Mutational analysis of a minibinder against a HutD/Ves family protein

The target was a HutD/Ves family protein from Sphingomonadaceae, possibly a single domain of the full protein, and the binder was a 76-residue minibinder.

Target sequence: MSGFTLLRAADRCPQPWKNGGGITSDVLVHPPGADMESFDWRISLAEVGQQGPFSAFPGVDRILTVIEGTLELEIDGARCRIDHGSPPHPFSGDASAYGWPGDGLVRDVNVMVRRAAGRAAVAREAVAARAVLDVAPQTVLVVMALDALSASVAGEDLALQPLDALLMPEPGTLHLQAPGTARFLSVRLMAAETGKAS

Starting design: MADDDDDDAFEVIGPKDGELRVILPEEGQPSFTRRNAEIFDETLEELDGNPSLKEDFIAIMEEFAPDFMRAYRRRR

Structure prediction before any mutation:
Amino acid sequence: MSGFTLLRAADRCPQPWKNGGGITSDVLVHPPGADMESFDWRISLAEVGQQGPFSAFPGVDRILTVIEGTLELEIDGARCRIDHGSPPHPFSGDASAYGWPGDGLVRDVNVMVRRAAGRAAVAREAVAARAVLDVAPQTVLVVMALDALSASVAGEDLALQPLDALLMPEPGTLHLQAPGTARFLSVRLMAAETGKAS
Amino acid sequence: MADDDDDDAFEVIGPKDGELRVILPEEGQPSFTRRNAEIFDETLEELDGNPSLKEDFIAIMEEFAPDFMRAYRRRR
């Protein structure tokens, strides 16, 4: 394992929703090749064009981060509005959820983790000049660029365009550089520790 | 309730050795509180020797926390 995988936006395969109200592309599916019933975790990028229900995913925890536009959500009767300045928004895949996009394009990043498989944390971050991120033991890091930035990992220098992501599945050090400032999302995935207490 | 304000505080890693990273709190934009103003002021002070990085920090905060910056600027 080379210590990282570059997940280019240009390599994704956008898929229209069954109801025609949007488009989704997979950013990361774990384990590789898993389908909607077998994934442990999944990161997707979506464009929301019309109001509609969100698919239910029993036993899955979700974190929805709007990166462009405004989305109004109703989750089990509770309404909230999230936009590109709002924090990542966690909710249960068991919940009844409905969304209304605002005017213009709405784009979001959706992190899904099967509850039995683990948990995730998502943060909005920014770097000026440079930063160092260390990947802790038993943690998978994914960094998604929201602005262009450079990364150095395992002796390799990489250019990340907006919406490119970098997967670090093992502990290591990631160096980020920006020609000024750059925003990014960090996603940390931690496997469930069933049986570890003994 | 000062000990629960951690969910509202933004985080700065750095500024040392030309490094600067800003992390938004889990509860949205940082609000204009004594703690957040202290974090902001301390960060600016540590950046006094690096005007370019200080400008970058301010630009990040204008983008990430415009309401905080507006309230901060209105303080007299």

The site centred on the largely β-stranded target segment from Ala121 to Leu133, flanked by Thr181, Arg183 and Arg188 and by a loop carrying Gly85 and Pro87. In the starting design, the binder's second strand paired with this segment through backbone hydrogen bonds, and its second helix lay alongside. All structures and effects reported here were computed with a structural model and, though plausible, have not been verified by experiment. Each variant was built on and compared with the current lead, initially the starting design.

Variant 1. With E19R, the predicted interaction with the target was greatly weakened. Binder Glu19, in the loop before the pairing strand, had rested against target Arg130 and Ala131 and hydrogen-bonded to the backbone of Val132. The variant could not be placed reliably on the target. Losing that bond and putting a positive charge beside Arg130 may both have been costly in this background.

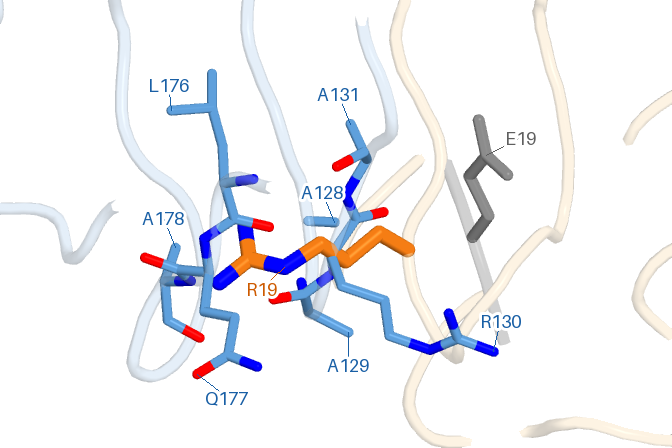
E19R superimposed on the earlier pose near target Ala128, Arg130 and Ala131, with the old side chain in gray, the new one in orange and target residues in blue. Each close-up shows one of several predicted models, with close polar atoms joined by dashes; the text counts only contacts that most of the models share.

Variant 2. In a word, the prediction for E26L was worse. Binder Glu26, a loop residue, had only grazed target Pro87, and leucine made similarly marginal contact with Pro87 and Val122. These contacts did not explain the decline, although a hydrophobic side chain gains little where it is not buried.

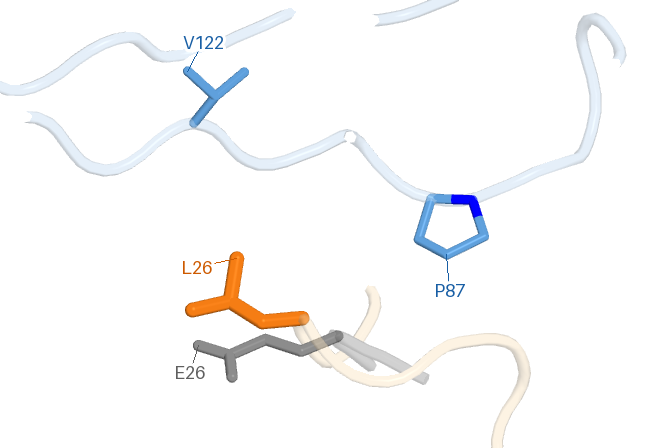
E26L with target Pro87 and Val122.

Variant 3. D56L sharply reduced the predicted affinity for the target. Asp56, on the binder's second helix, had packed against target Ala128 and Thr181, and no dependable binding mode emerged with leucine. The small, polar aspartate may suit this spot better than a bulkier, nonpolar group.

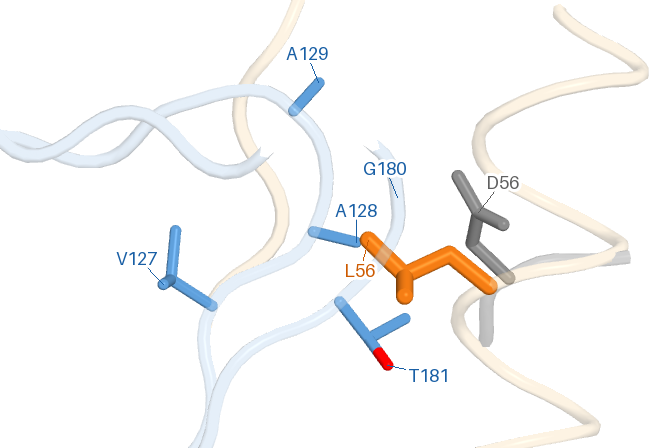
D56L superimposed on the earlier pose near target Ala128, Gly180 and Thr181.

Variant 4. The modelled interaction between the target and the L20W variant suffered badly. Binder Leu20, in the pairing strand, had formed backbone hydrogen bonds with target Ala128 and Arg130 while its side chain lay against Ala128. The variant's position on the target was uncertain. Tryptophan can make the same backbone bonds, so its large ring probably did not fit where the strands meet.

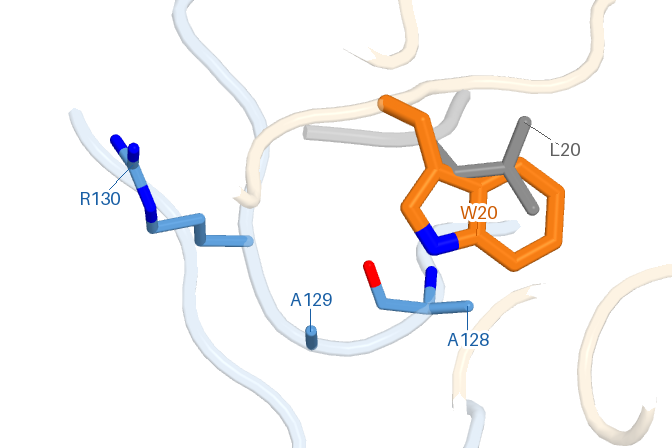
L20W superimposed on the earlier pose near target Ala128, Ala129 and Arg130.

Variant 5. In the E19N/I60L/M69L variant, the computed interaction was weakened. Binder Asn19 still touched target Arg130 but lacked the glutamate's contacts with Ala131 and Val132. Leu60, on the second helix, covered target Ala126 and Thr181 as isoleucine had, and position 69, on the third helix, made no lasting contact in either form. Binder Arg21 gained a hydrogen bond to the target's Val132 backbone, while binder Asp17 lost its backbone bond to Arg130. The looser loop contacts may account for the decline, but no single mutation could be blamed.

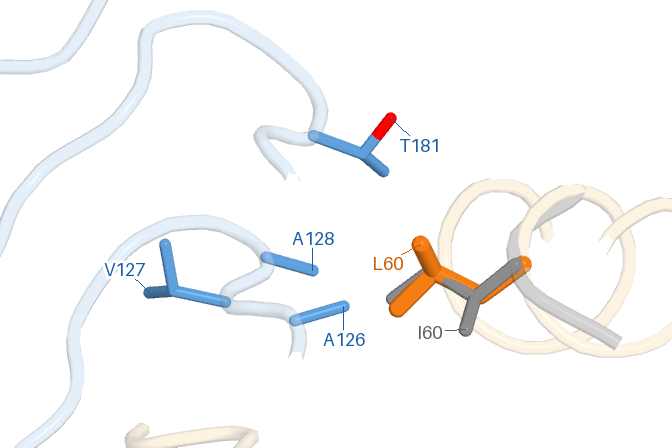
I60L with target Ala126, Ala128 and Thr181.

Variant 6. The prediction for D17F/Q29N/L53V can be summed up as much worse. In the binder's loops, Asp17 had made a backbone hydrogen bond to target Arg130 and Gln29 had brushed Gly85, while Leu53 on the second helix had packed against target Ala128. No convincing complex was obtained. Removing an acid near Arg130 or shortening the side chain over Ala128 could each have contributed.

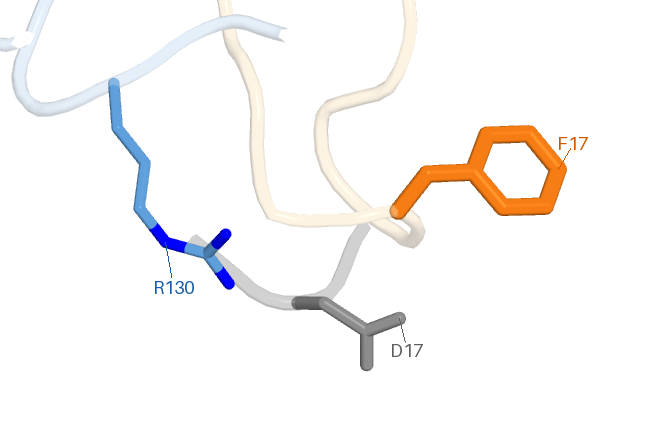
D17F superimposed on the earlier pose near target Arg130.

Variant 7. E19R/L24M/S31K lowered the expected affinity substantially. Besides replacing binder Glu19 again, it altered Leu24, which paired with the backbone of target Arg124 and packed against that residue, and Ser31, a loop residue with no persistent contact. The binding mode was poorly defined. Since E19R alone had behaved similarly, the result said little about the other two mutations.

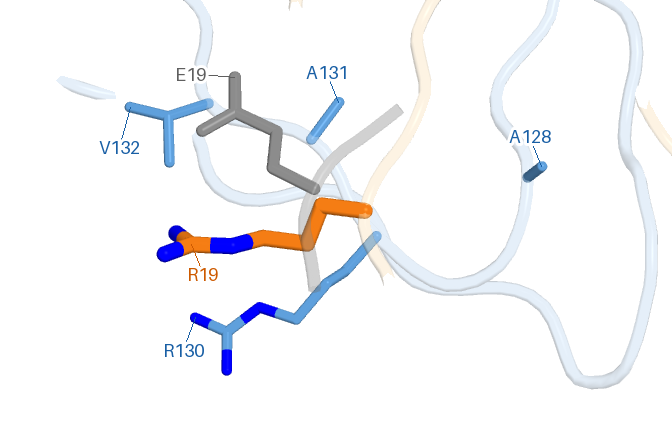
E19R with target Arg130, Ala131 and Val132.

Variant 8. The predicted interaction between the target and the E19P variant deteriorated greatly, leaving no reliable placement. Proline has no side-chain group to replace the hydrogen bond from binder Glu19 to target Val132. Its ring also restricts the backbone, which may have distorted the entry into the pairing strand.

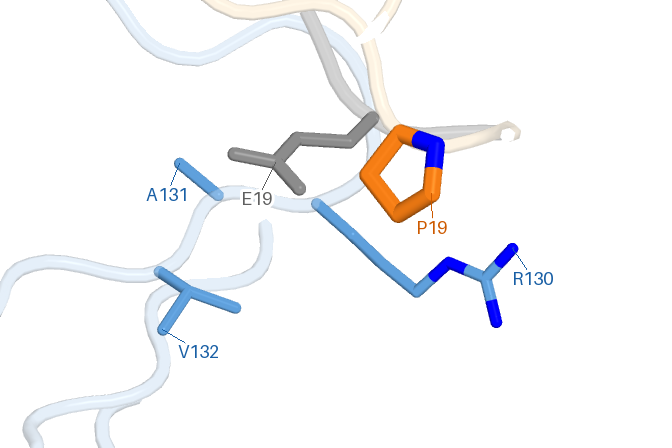
E19P with target Arg130, Ala131 and Val132.

Variant 9. With R21W, the modelled interaction was much weaker. Arg21, in the binder's pairing strand, had formed a salt bridge with target Glu125 and packed against Ala131 and Leu133, despite the nearby positive charge of Arg188. The variant adopted a different pose, with tryptophan against target Ala131, Val132, Leu133, Leu176 and Phe184. This hydrophobic packing apparently did not make up for the lost salt bridge and original arrangement.

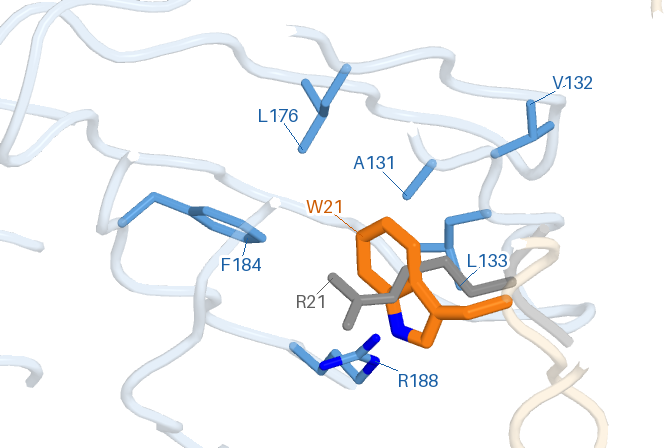
R21W, with the earlier binder superimposed on the variant's pose, near target Ala131, Leu133, Leu176 and Phe184.

Variant 10. In a word, the prediction for E19R/Q29P/F64M was better. Binder Arg19 packed against target Arg130 and Val132, despite sharing the former's charge, and the hydrogen bond to the Val132 backbone now came from binder Arg21. Pro29 packed against target Pro87, whereas glutamine had scarcely reached Gly85. On the second helix, Met64 kept the phenylalanine's contacts with target Arg124, Glu125, Ala126 and Arg183. Because E19R alone had been strongly unfavorable, its effect evidently depended on context, but the contributions of Q29P and F64M could not be separated. This variant became the current lead.

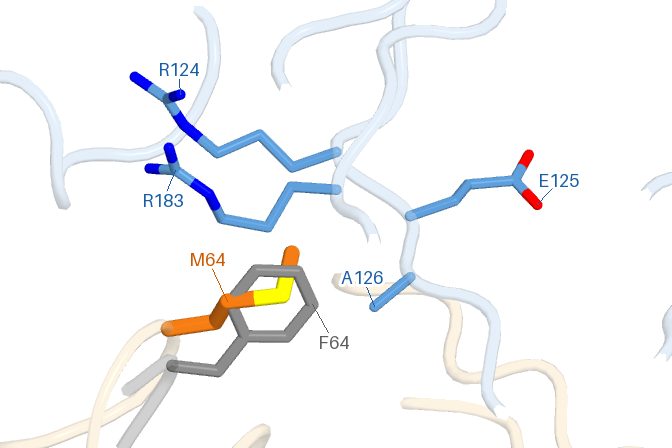
F64M with target Arg124, Glu125, Ala126 and Arg183.

Variant 11. L24M improved the predicted affinity for the target. Just past the binder's pairing strand, methionine retained the backbone hydrogen bonding and packing that leucine had made with target Arg124, while binder Met64 lost contact with target Ala126. The contacts did not explain the gain, though a flexible, unbranched side chain may settle more easily along an arginine. The mutation was carried forward in the current lead.

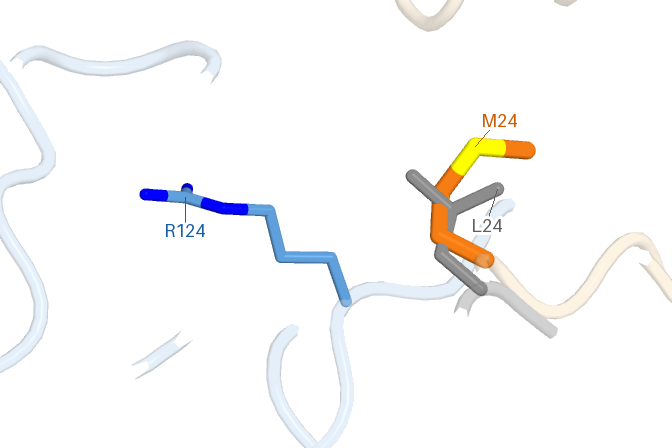
L24M with target Arg124.

Variant 12. The computed interaction between the target and the G28Q variant suffered severely. Binder Gly28 had made only glancing contact with target Pro87, yet the variant could not be positioned with confidence. Glycine permits backbone angles that other residues disfavor, and the loop may have needed that freedom or lacked room for a side chain.

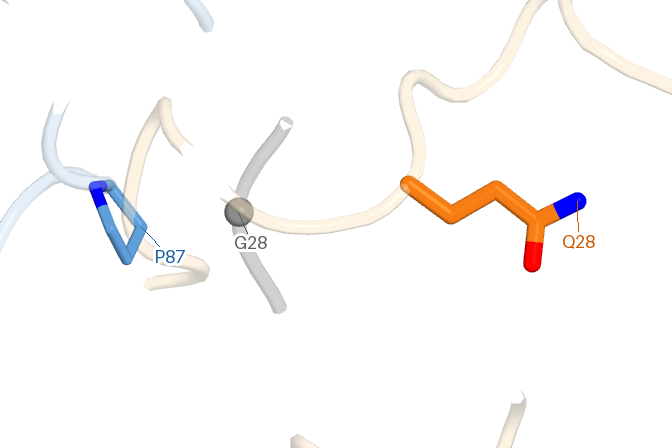
G28Q superimposed on the earlier pose near target Pro87.

Variant 13. In the R21N variant, the predicted interaction was greatly weakened. Binder Asn21 hydrogen-bonded to target Glu125 and still packed against Ala131, but the salt bridge, the Leu133 contact and the bond to the Val132 backbone were gone. A short, neutral side chain seemed unable to match the reach and charge of arginine, even though it removed the repulsion with target Arg188.

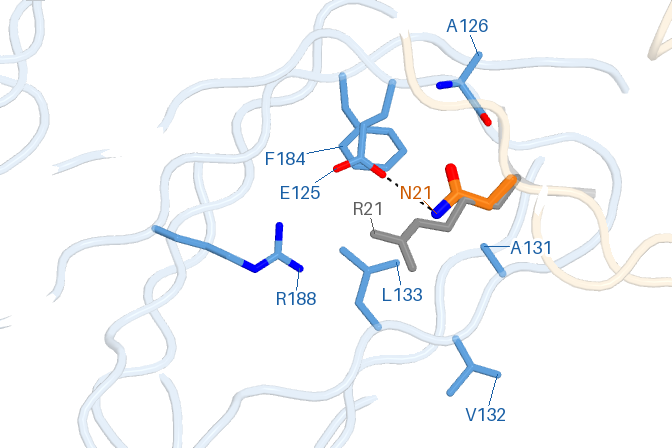
R21N with target Glu125, Ala131, Val132 and Leu133.

Variant 14. The prediction for R21P amounted to much worse, with no trustworthy binding mode. Proline could supply neither the salt bridge to target Glu125 nor the side-chain hydrogen bond to Val132. It also lacks a backbone NH and probably disrupted the binder strand between Leu20 and Val22, both of which paired with the target.

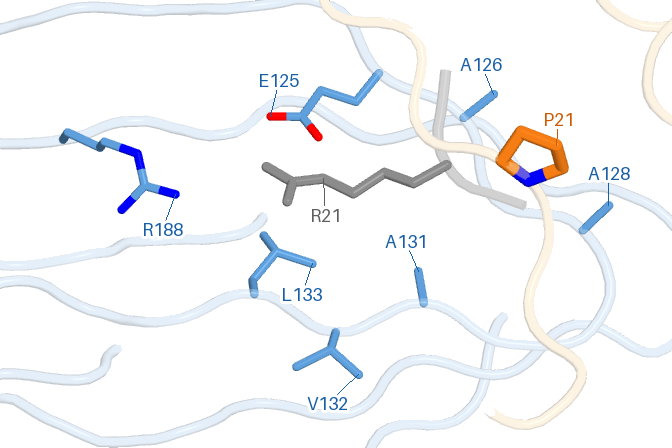
R21P superimposed on the earlier pose near target Glu125, Ala131, Val132 and Leu133.

Variant 15. E27T raised the expected affinity for the target. Glutamate and threonine at this binder loop position both lay at the very fringe of target Pro87, so the contacts offered no explanation. An effect on the loop's shape or charge was possible. The variant became the current lead.

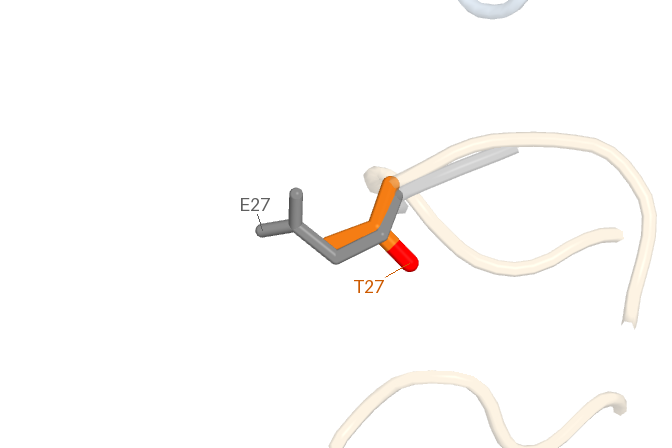
E27T, with no target residue close enough to be drawn.

Variant 16. The modelled interaction between the target and the R21E variant declined steeply, and the complex was not reliably defined. The mutation put a negative charge where binder Arg21 had paired with target Glu125, probably turning attraction into repulsion. Any benefit from the nearby target Arg188 appeared insufficient to compensate.

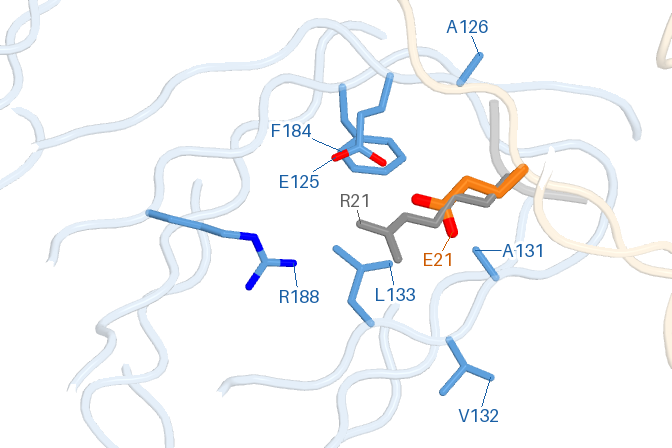
R21E with target Glu125, Val132 and Arg188.

Variant 17. With R19L/L20Q/I60D, the computed interaction was far weaker. Binder Arg19 had packed against target Arg130 and Val132, Leu20 against Ala128, and Ile60 against Ala126 and Thr181. No credible pose remained. Placing polar and charged groups over the target's alanines was a plausible cause, although the mutations were not tested separately.

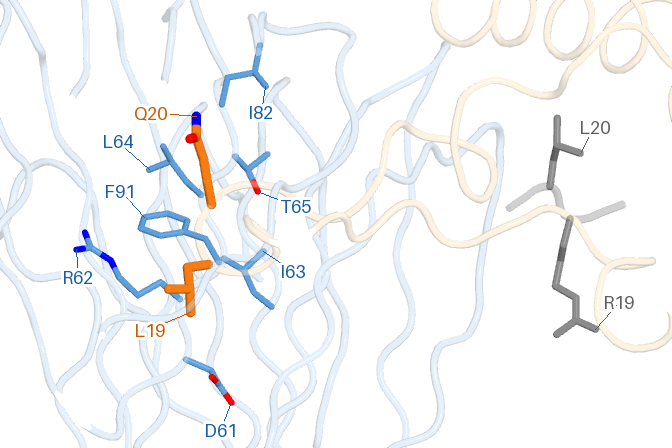
R19L and L20Q superimposed on the earlier pose, with target residues including Asp61, Arg62, Ile63 and Leu64.

Variant 18. In short, the prediction for L20Y was much worse. The variant had no dependable placement, whereas binder Leu20 had packed against target Ala128 and paired with the backbone at Ala128 and Arg130. Together with L20W, this suggested that the position has too little room for an aromatic ring.

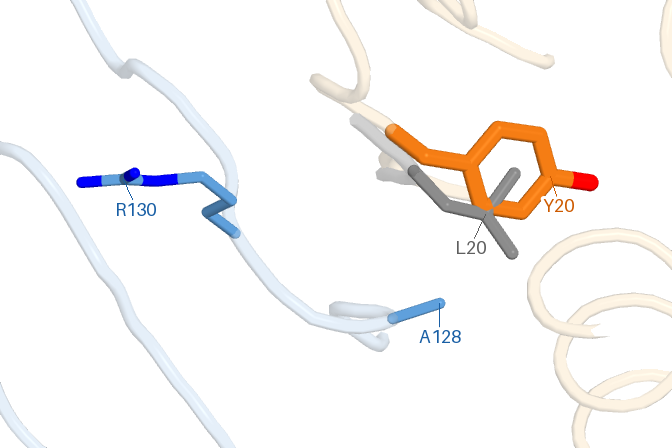
L20Y superimposed on the earlier pose near target Ala128 and Arg130.

The best design overall was variant 15, which carried E19R/L24M/E27T/Q29P/F64M. It was predicted to bind far better than the starting design, and its interface was modelled with confidence.

Final design: MADDDDDDAFEVIGPKDGRLRVIMPETGPPSFTRRNAEIFDETLEELDGNPSLKEDFIAIMEEMAPDFMRAYRRRR

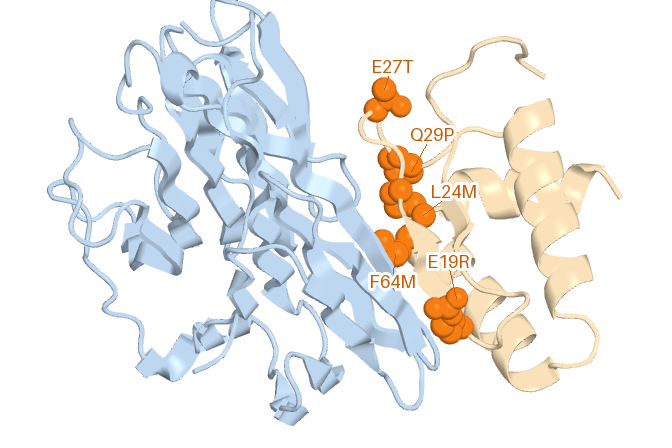
The final complex, with the target in pale blue, the binder in pale orange and the side chains that differ from the start as orange spheres.

For this target, the predictions favored a binder that pairs through its backbone at positions 20, 22 and 24 with the target segment from Arg124 to Arg130, supported by backbone bonds from Asp17 and Gly18 to Arg130. At binder position 21 they favored arginine, which is long and positive enough to pair with target Glu125 while reaching Ala131, Val132 and Leu133. Position 20 suited a medium-sized aliphatic side chain, leucine, and position 24 did better with methionine against target Arg124.

Along the binder's second helix, the favored design placed nonpolar Leu53, Ile60 and Met64 over the target strand and kept the small Asp56 beside target Ala128 and Thr181. Binder Glu63, which was never varied, formed a salt bridge with target Arg183. In the loops, the predictions favored Thr27 and Gly28, and accepted Arg19 only in designs that also carried Pro29 and Met64. They argued against aromatic rings at position 20, proline at 19, leucine at 26 or 56, glutamine at 28, and every tested replacement of Arg21, whether aromatic, short and polar, acidic or proline.